Designing a minibinder against UreF

An aspartate in a loop of urease accessory protein UreF, from Actinomycetota, offers a binder both its carboxylate and its backbone for hydrogen bonding. Around it lie prolines, aliphatic side chains and several arginines. Nothing here has been assayed; all structures and effects on binding are a model's predictions.

The target: MSSLATLLTLADSRLPTGGHVHSGGVEEAVTSGLLTDLVTLRAYLVRRIRTSGMVAASVAVAVHTGDLDPAAADAETDARTPAPAARDASRAQGRGLVRLARRVWPQQPWDTLGPRPHLPVAAGAVGAAAKLDPGQTALSVVYTTMTGSATAAQRLLALDPADVAALTFELSELCDAVAAESIAGLADLSDPLLDVLAQRHAERDRPLFVS

The starting 71-residue minibinder: MKTLREILEEKSKYSDGKKKEEADELLDFIDSLGLEVSEEGYVNSSKLRRFFKENKGKSVDEVYKLLKEFE

Here is the predicted structure of the unmutated complex.
């Protein structure tokens, strides 16, 4: 049984996995005028948590528990991620997470994930290696999905950090609920607007974020 | 925050000429997918992914083009 501190470490925004260069579509949402303030940020985060966050958490749980092998989970993630740019971002982040994981848990068979695993697949394998409960694995995925985008919006809009923190406290019950729901099986849900924003980001000339 | 359908419906309602026609064609295209859409505007991700794969670039490019007009 792992300590609660392990979960807090994995959810830490400063974890050196390269995740901080990905806005989760927030940069495109901001520059297009769809995301402008705390009200629209809240709406954006709710939609992201309930769609891509839930899908990612459900895949991570399936990998963690062994219900899907990594190759099958990778294919399911690929099938549930409509935007090509979002699939690329997921694989880049998965690679970054595995790079860290090899250092922390060198005895685990990381090569079985393949050379460019999707992030949820990597997160599931990490959760198992860290001896988290499956619900903790799900929560770490949902929570970091939320905070990655919240942090990007805070930087891009120069929002008061205290206001963004208050928003993430407000959304914590939603994160818990979505993580709990993700244990029941693979989720299959997307927000087409968010999918379009993710793909449109790839067309940006000089982005601040990779995605 | 608005859903993709709400954005397209506003374009259809408040634009004219070519812009209205493009919004109407895209709404018709989205409806032709036969996707169940939740009250929040969410769809089955694997069905949407499969549709884009089978219609490579067409629907994504058309929606992408329409969103540029919000600029």
């Amino acid at each position: 049984m792992s300590s609660l501190a392990t979960l807090l470490t994995l959810a830490d925004s400063r974890l050196p996995t390269g995740g901080h260069v990905h806005s989760g579509g927030v940069e495109e949402a901001v520059t297009s005028g769809l995301l402008t303030d705390l009200v629209t940020l809240r709406a954006y985060l709710v939609r992201r948590i309930r769609t891509s966050g839930m899908v990612a958490a459900s895949v991570a749980v399936a990998v963690h528990t062994g219900d899907l092998d990594p190759a099958a989970a990778d294919a399911e993630t690929d099938a549930r991620t409509p935007a090509p740019a979002a699939r690329d971002a997921s694989r880049a982040q998965g690679r970054g997470l595995v790079r860290l994981a090899r250092r922390v848990w060198p005895q685990q068979p990381w090569d079985t994930l393949g050379p460019r695993p999707h992030l949820p697949v990597a997160a599931g394998a990490v959760g198992a290696a860290a001896k988290l409960d499956p619900g903790q694995t799900a929560l770490s995925v949902v929570y970091t999905t939320m905070t990655g985008s919240a942090t990007a919006a805070q930087r891009l809009l120069a929002l008061d950090p205290a206001d963004v923190a208050a928003l993430t406290f407000e959304l914590s019950e939603l994160c818990d609920a979505v993580a709990a729901e993700s244990i029941a099986g693979l989720a299959d849900l997307s927000d087409p607007l968010l999918d379009v924003l993710a793909q449109r980001h790839a067309e940006r000339d000089r982005p601040l974020f990779v995605s | 925050m608005k859903t993709l359908r709400e954005i397209l419906e506003e374009k259809s309602k408040y634009s004219d000429g070519k812009k209205k026609e493009e919004a109407d064609e895209l709404l018709d295209f989205i409806d032709s997918l036969g996707l169940e859409v939740s009250e929040e505007g969410y769809v089955n991700s694997s069905k949407l992914r499969r549709f884009f794969k089978e219609n490579k670039g067409k629907s994504v490019d058309e929606v992408y083009k329409l969103l540029k007009e919000f600029e």

Each design makes replacements in the template, the best binder so far, and is compared with it.

M1Y changes the binder's first residue, a loop methionine resting against target Tyr44 and Arg47. Is complex formation favoured or disfavoured? Disfavoured, the model predicts. The tyrosine keeps both partners and adds target Ala43 and Leu193, but binder Asn44 and Ser45 lose packing against target Asp188 and Pro82, respectively. The ring may gain its contacts by nudging that segment out of place.

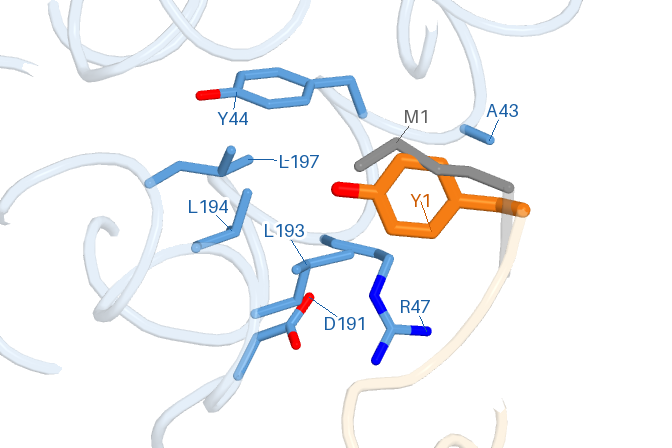
M1Y beside target Ala43, Tyr44, Arg47 and Leu193, with the old side chain gray, the new one orange and target residues blue. In every panel, a dashed line is a polar contact in that particular model; only those that persist from model to model count as bonds in the text.

K2Q+E40W+L67T+E71H changes two binder loop residues with little or no target contact, along with Leu67, which touches target Val196, and Glu71, which pairs with target Arg200. Is this design better, worse or the same as the template? Far worse in prediction, with no reliable placement on the target. A small polar threonine may cover the valine poorly, though the replacements cannot be judged separately.

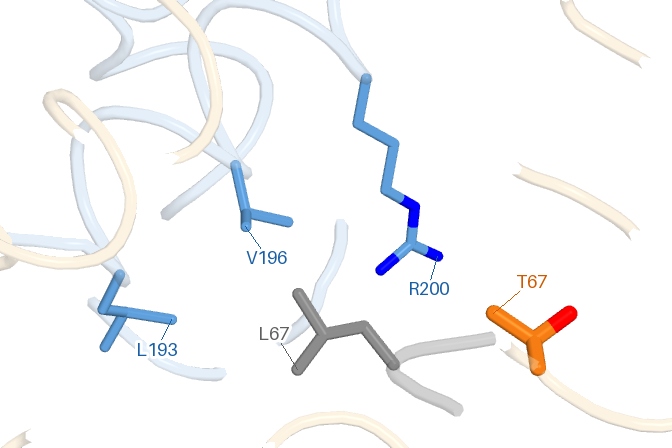
L67T laid onto the template's pose, near target Leu193, Val196 and Arg200.

In G41M+Y42T+V43D+F52V, binder Gly41 grazes target Pro192, and Tyr42 lies against target Arg47, Arg50, Thr51 and Asp191. Binder Val43 touches target Pro192 and bonds backbone to backbone with Ser190, while binder Phe52 meets target Pro82. Is the set harmful or helpful? Very harmful, the model suggests, and no dependable complex emerges. Removing two rings and putting a charge beside a proline plausibly spoils nonpolar packing.

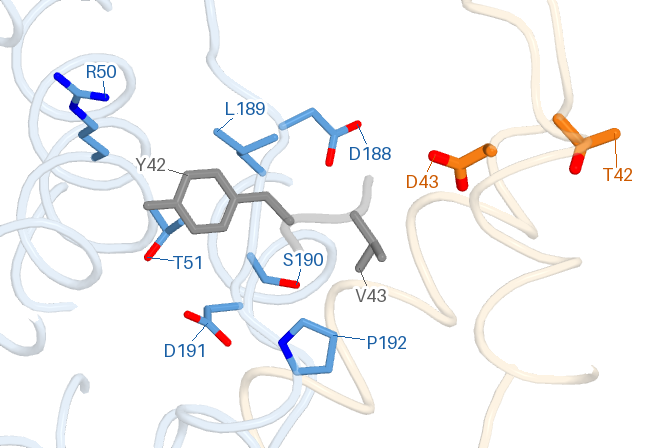
Y42T and V43D laid onto the template's pose, near target Arg50, Thr51, Ser190 and Pro192.

K2D+V37I+S46A+R49F alters two peripheral residues and two in binder helix 3. There Ser46 hydrogen-bonds to target Asp188, and Arg49 forms a salt bridge with target Asp78 while touching Ala79, Pro82 and Arg87. True or false: this strengthens binding. False; predicted binding gets much weaker, and the binder's position becomes uncertain. The loss of polar side chains may contribute, but no single replacement can be blamed.

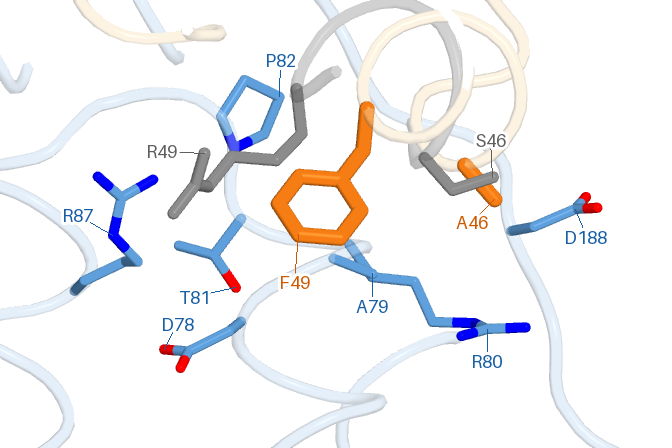
R49F and S46A with target Asp78, Ala79, Arg87 and Asp188.

Y64F removes the hydroxyl from a tyrosine in binder helix 4 that leans on target Arg200 and Glu203. Could it give a tighter hold? No, the modelled hold stays similar, and the template is unchanged. The ring now touches target Gln199 and Arg200, so the hydroxyl seems to add little here.

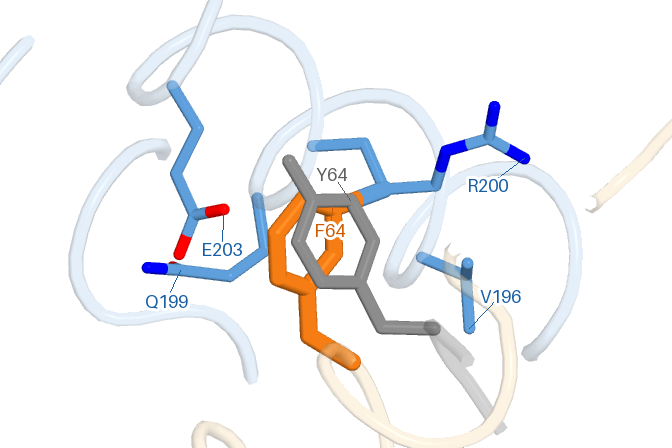
Y64F with target Gln199, Arg200 and Glu203.

E71V replaces the binder's terminal glutamate, which forms a salt bridge with target Arg200 but also sits near the negative charge of target Glu28. Does this favour or disfavour the complex? The prediction favours it, and E71V enters the template. The valine packs against target Leu193, Val196 and Arg200, and its backbone hydrogen-bonds to that arginine. Binder Tyr64 gains target Ala83 and Asp195, while binder Leu48 leaves target Pro192. Nonpolar packing and relief from repulsion probably outweigh the lost salt bridge.

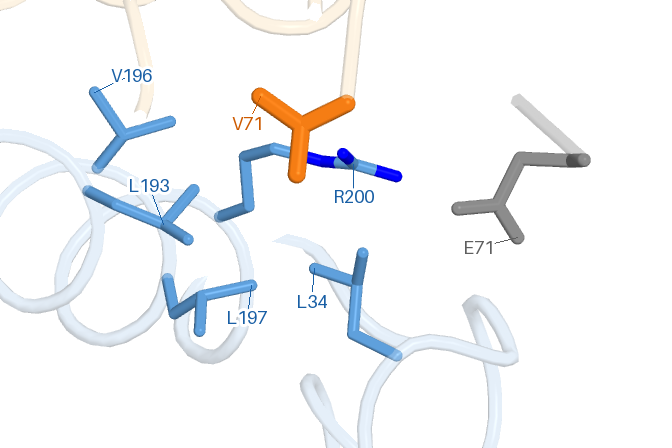
E71V near target Leu193, Val196 and Arg200, with the old binder laid onto the new pose.

V43I+S46L+R49Y+V60R changes the binder valine on target Pro192, the serine bonded to target Asp188, the arginine paired with target Asp78, and a helix 4 valine now touching target Pro84. Is the design better, worse or the same? Better, by prediction, and all four are carried forward.

Binder Ile43 preserves the valine's contacts, Leu46 meets target Arg80, and Tyr49 rests on target Ala79. Binder Arg60 touches target Pro82 and hydrogen-bonds to the backbones of Asp78 and Ala79, while binder Asp61 gains a salt bridge with target Arg87. Binder Ser45 also rearranges its bonds to target Asp188. The new arginine may take over the old one's role from another helix, although the credit belongs to the group.

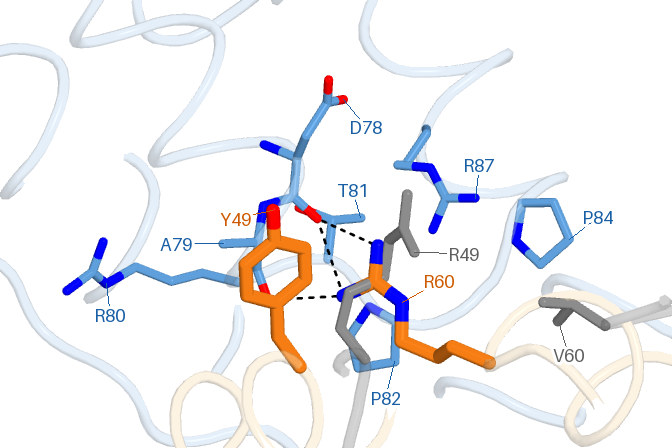
R49Y and V60R with target Asp78, Ala79, Pro82 and Arg87.

V71W puts tryptophan at the binder's end, where valine touches target Leu193, Val196 and Arg200. Is it harmful or helpful? Apparently very harmful to predicted binding, with no trustworthy arrangement of the two proteins. Since valine outperforms both glutamate and tryptophan, this position probably suits a compact nonpolar group.

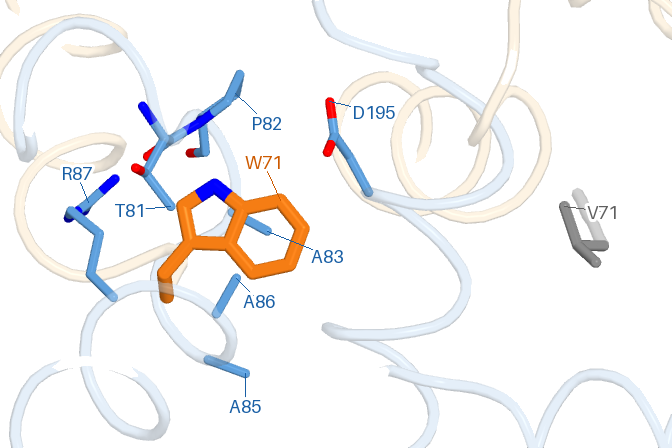
V71W laid onto the template's pose, with target Pro82, Ala83, Arg87 and Asp195.

K68Y replaces a lysine in binder helix 4 that lies along target Arg200 and forms a salt bridge with target Glu203. True or false: binding strengthens. False; computed binding gets weaker. The tyrosine touches both residues and its backbone bonds to the arginine, but the salt bridge is gone. A bulky ring may fit awkwardly among these long polar side chains.

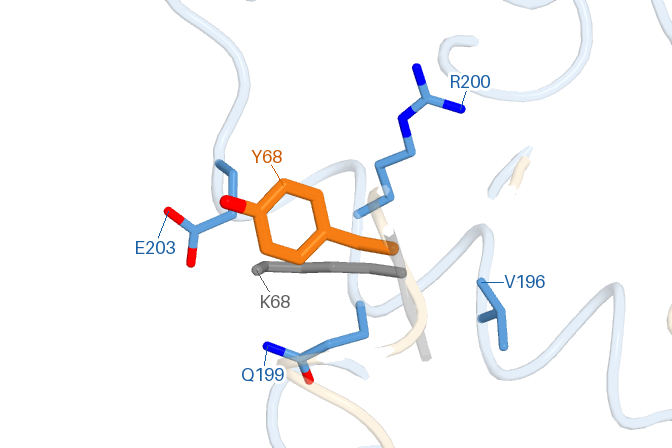
K68Y with target Gln199, Arg200 and Glu203.

M1L+Y42E+I43K+Y64I spans the interface. In the template, binder Met1 touches target Leu34 and Tyr44, binder Tyr42 and Ile43 cover the patch around target Arg47, Asp191 and Pro192, and binder Tyr64 contacts target Pro82, Ala83, Asp195 and Val196. Could the set tighten the hold? No, a far looser hold is predicted, without a credible docking position. Losing both rings and adding charges at packing positions are likely causes.

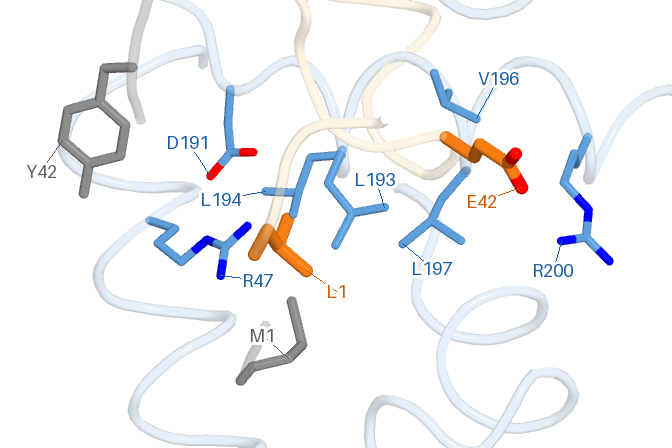
Y42E and M1L laid onto the template's pose, near target Arg47, Asp191 and Leu193.

M1R+I7L+Y42W+N44Y changes binder Met1 and Tyr42 again, plus Ile7, which touches target Leu193, and Asn44, which hydrogen-bonds to target Asp188. Is complex formation favoured or disfavoured? Strongly disfavoured in the model, which seats the binder differently. Its Arg1 pairs with target Glu76, its Trp42 moves to target Pro82, Ser190 and Pro192, and its Leu7 and Tyr44 make little or no contact. The larger side chains may not fit the original arrangement.

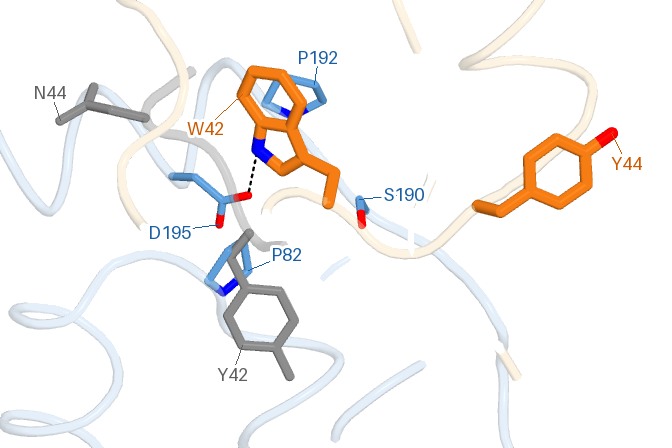
Y42W and N44Y near target Pro82, Ser190, Pro192 and Asp195, with the old binder laid onto the new pose.

G41S+N44H+S45E+Y64Q involves the binder's lightly engaged Gly41, its Asn44 and Ser45, both bonded to target Asp188, and its Tyr64, which reaches from target Pro82 to Val196. Is this better, worse or the same as the template? Far worse, according to the model, which cannot place it with confidence. A glutamate beside the target's aspartate could be repelled, though the other replacements may matter too.

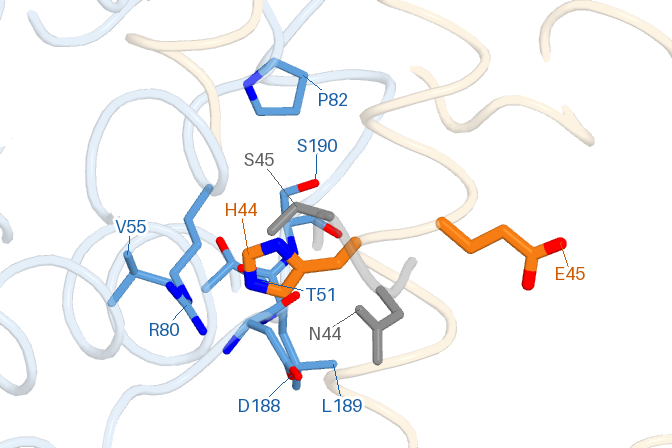
S45E and N44H laid onto the template's pose, near target Arg80, Pro82 and Asp188.

K68E reverses the charge of the binder lysine paired with target Glu203. Is that harmful or helpful? Neither, apparently: predicted binding is about the same, and the template keeps lysine. The glutamate lies against target Gln199 and Arg200 despite the like charge of Glu203 nearby, which suggests that the salt bridge is worth little.

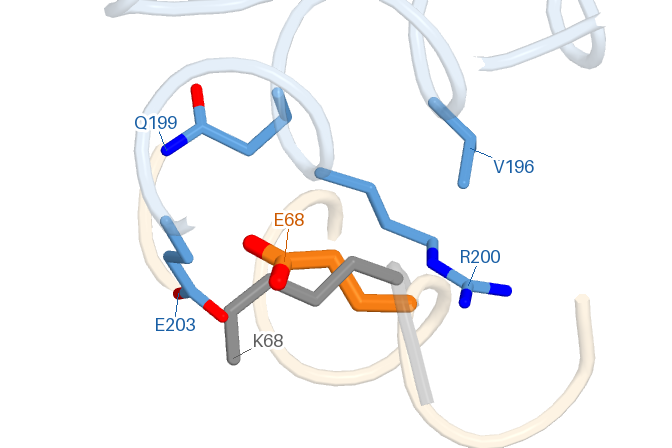
K68E with target Gln199, Arg200 and Glu203.

L67M replaces the leucine in binder helix 4 that sits on target Val196. True or false: this strengthens binding. False; binding is predicted to be far weaker, and no reliable complex forms. Methionine is also nonpolar, so leucine's branched shape may matter, but the contacts do not explain so large a loss.

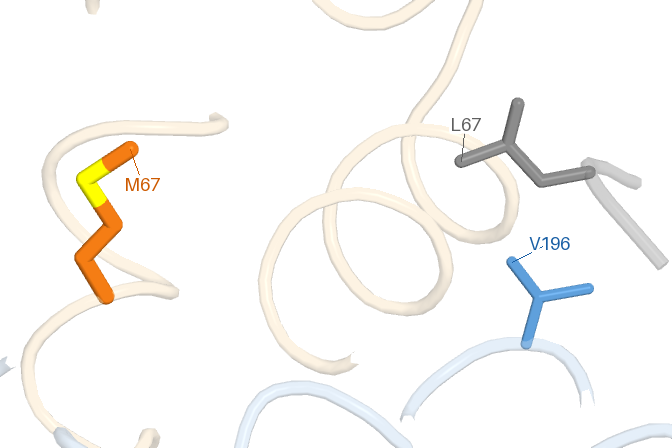
L67M laid onto the template's pose, beside target Val196.

S45H enlarges a serine in binder helix 3 that nestles against target Arg80 and Pro82 and bonds to the backbone of target Asp188. Could it give a tighter hold? No, the computed hold is much looser. Yet the histidine adds hydrogen bonds to target Arg80 and Ser190 and packs more widely, while binder Asn44 loses its packing on target Asp188. The contacts hardly explain the drop; crowding or the cost of burying a polar ring might.

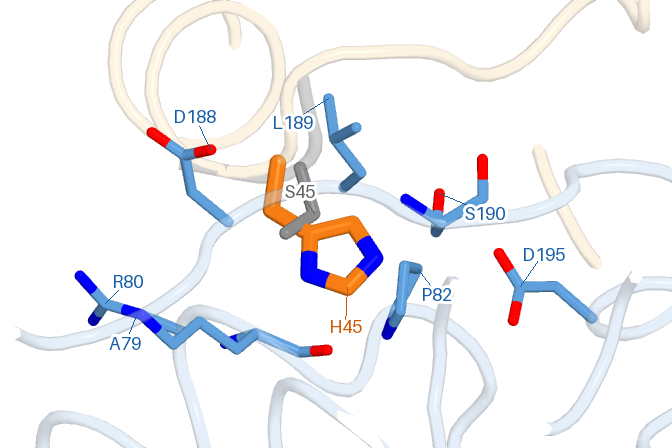
S45H with target Arg80, Pro82, Asp188 and Ser190.

K68A trims the binder lysine on target Arg200 and Glu203 to a methyl group. Is the complex favoured or disfavoured? Favoured, in prediction, and alanine joins the template. It tucks against target Gln199 and Arg200. Binder Arg60 gains a hydrogen bond to the backbone of target Pro82, while binder Val71 leaves target Leu193. With tyrosine worse than lysine, glutamate similar and alanine better, size seems to matter more than charge.

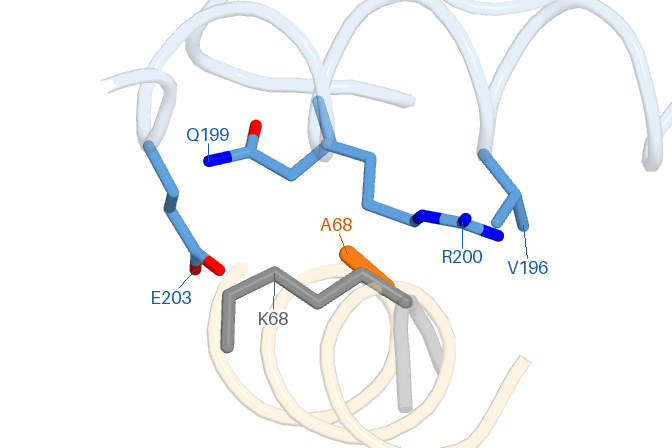
K68A with target Val196, Gln199, Arg200 and Glu203.

N44Q adds one methylene to the binder loop asparagine that touches and hydrogen-bonds to target Asp188. Is the design better, worse or the same? Far worse in the prediction, which leaves its placement unresolved. The amide group is unchanged, so this contact probably depends on precise reach, or the loop's shape on asparagine.

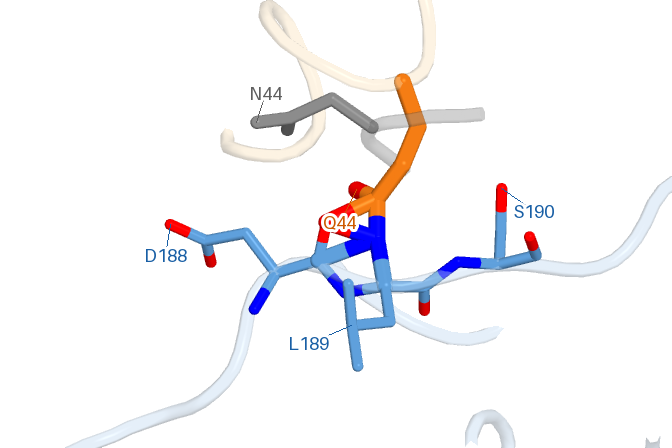
N44Q with target Asp188, Leu189 and Ser190.

The best design overall carries V43I+S46L+R49Y+V60R+K68A+E71V. It is predicted to bind far better than the start, with a confidently modelled interface.

Its sequence: MKTLREILEEKSKYSDGKKKEEADELLDFIDSLGLEVSEEGYINSLKLYRFFKENKGKSRDEVYKLLAEFV

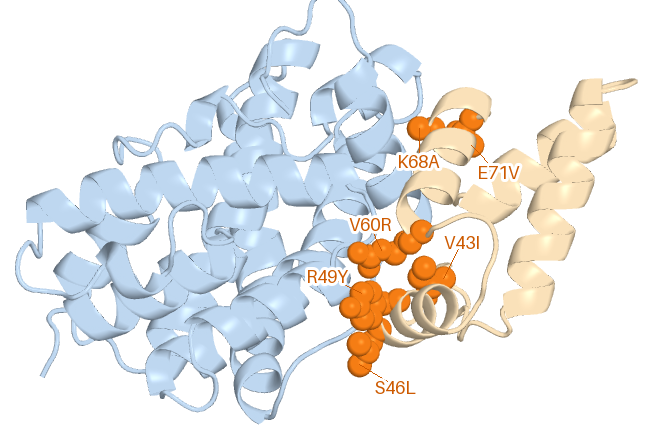
The final complex, with the target pale blue, the binder pale orange and side chains that differ from the start as orange spheres.

The predictions favour a binder that closely follows the target from Asp188 to Pro192. On the binder, that means tyrosine at 42, a branched nonpolar residue at 43, asparagine at 44 and a small serine at 45, although only the last two are tested alone. They also favour, as a group with Ile43, binder Leu46, Tyr49 and Arg60 against the target stretch from Asp78 to Pro82, with the arginine bonding to its backbone.

Along the target helix bearing Val196, Gln199 and Arg200, the preferred binder has an aromatic ring at 64, leucine at 67, a small alanine at 68 and a compact valine at 71. The predictions argue against bulky rings at binder positions 1, 45, 68 and 71, and against even the mild replacements N44Q and L67M. On this surface, modelled binding seems to reward a close fit more than extra contacts or salt bridges.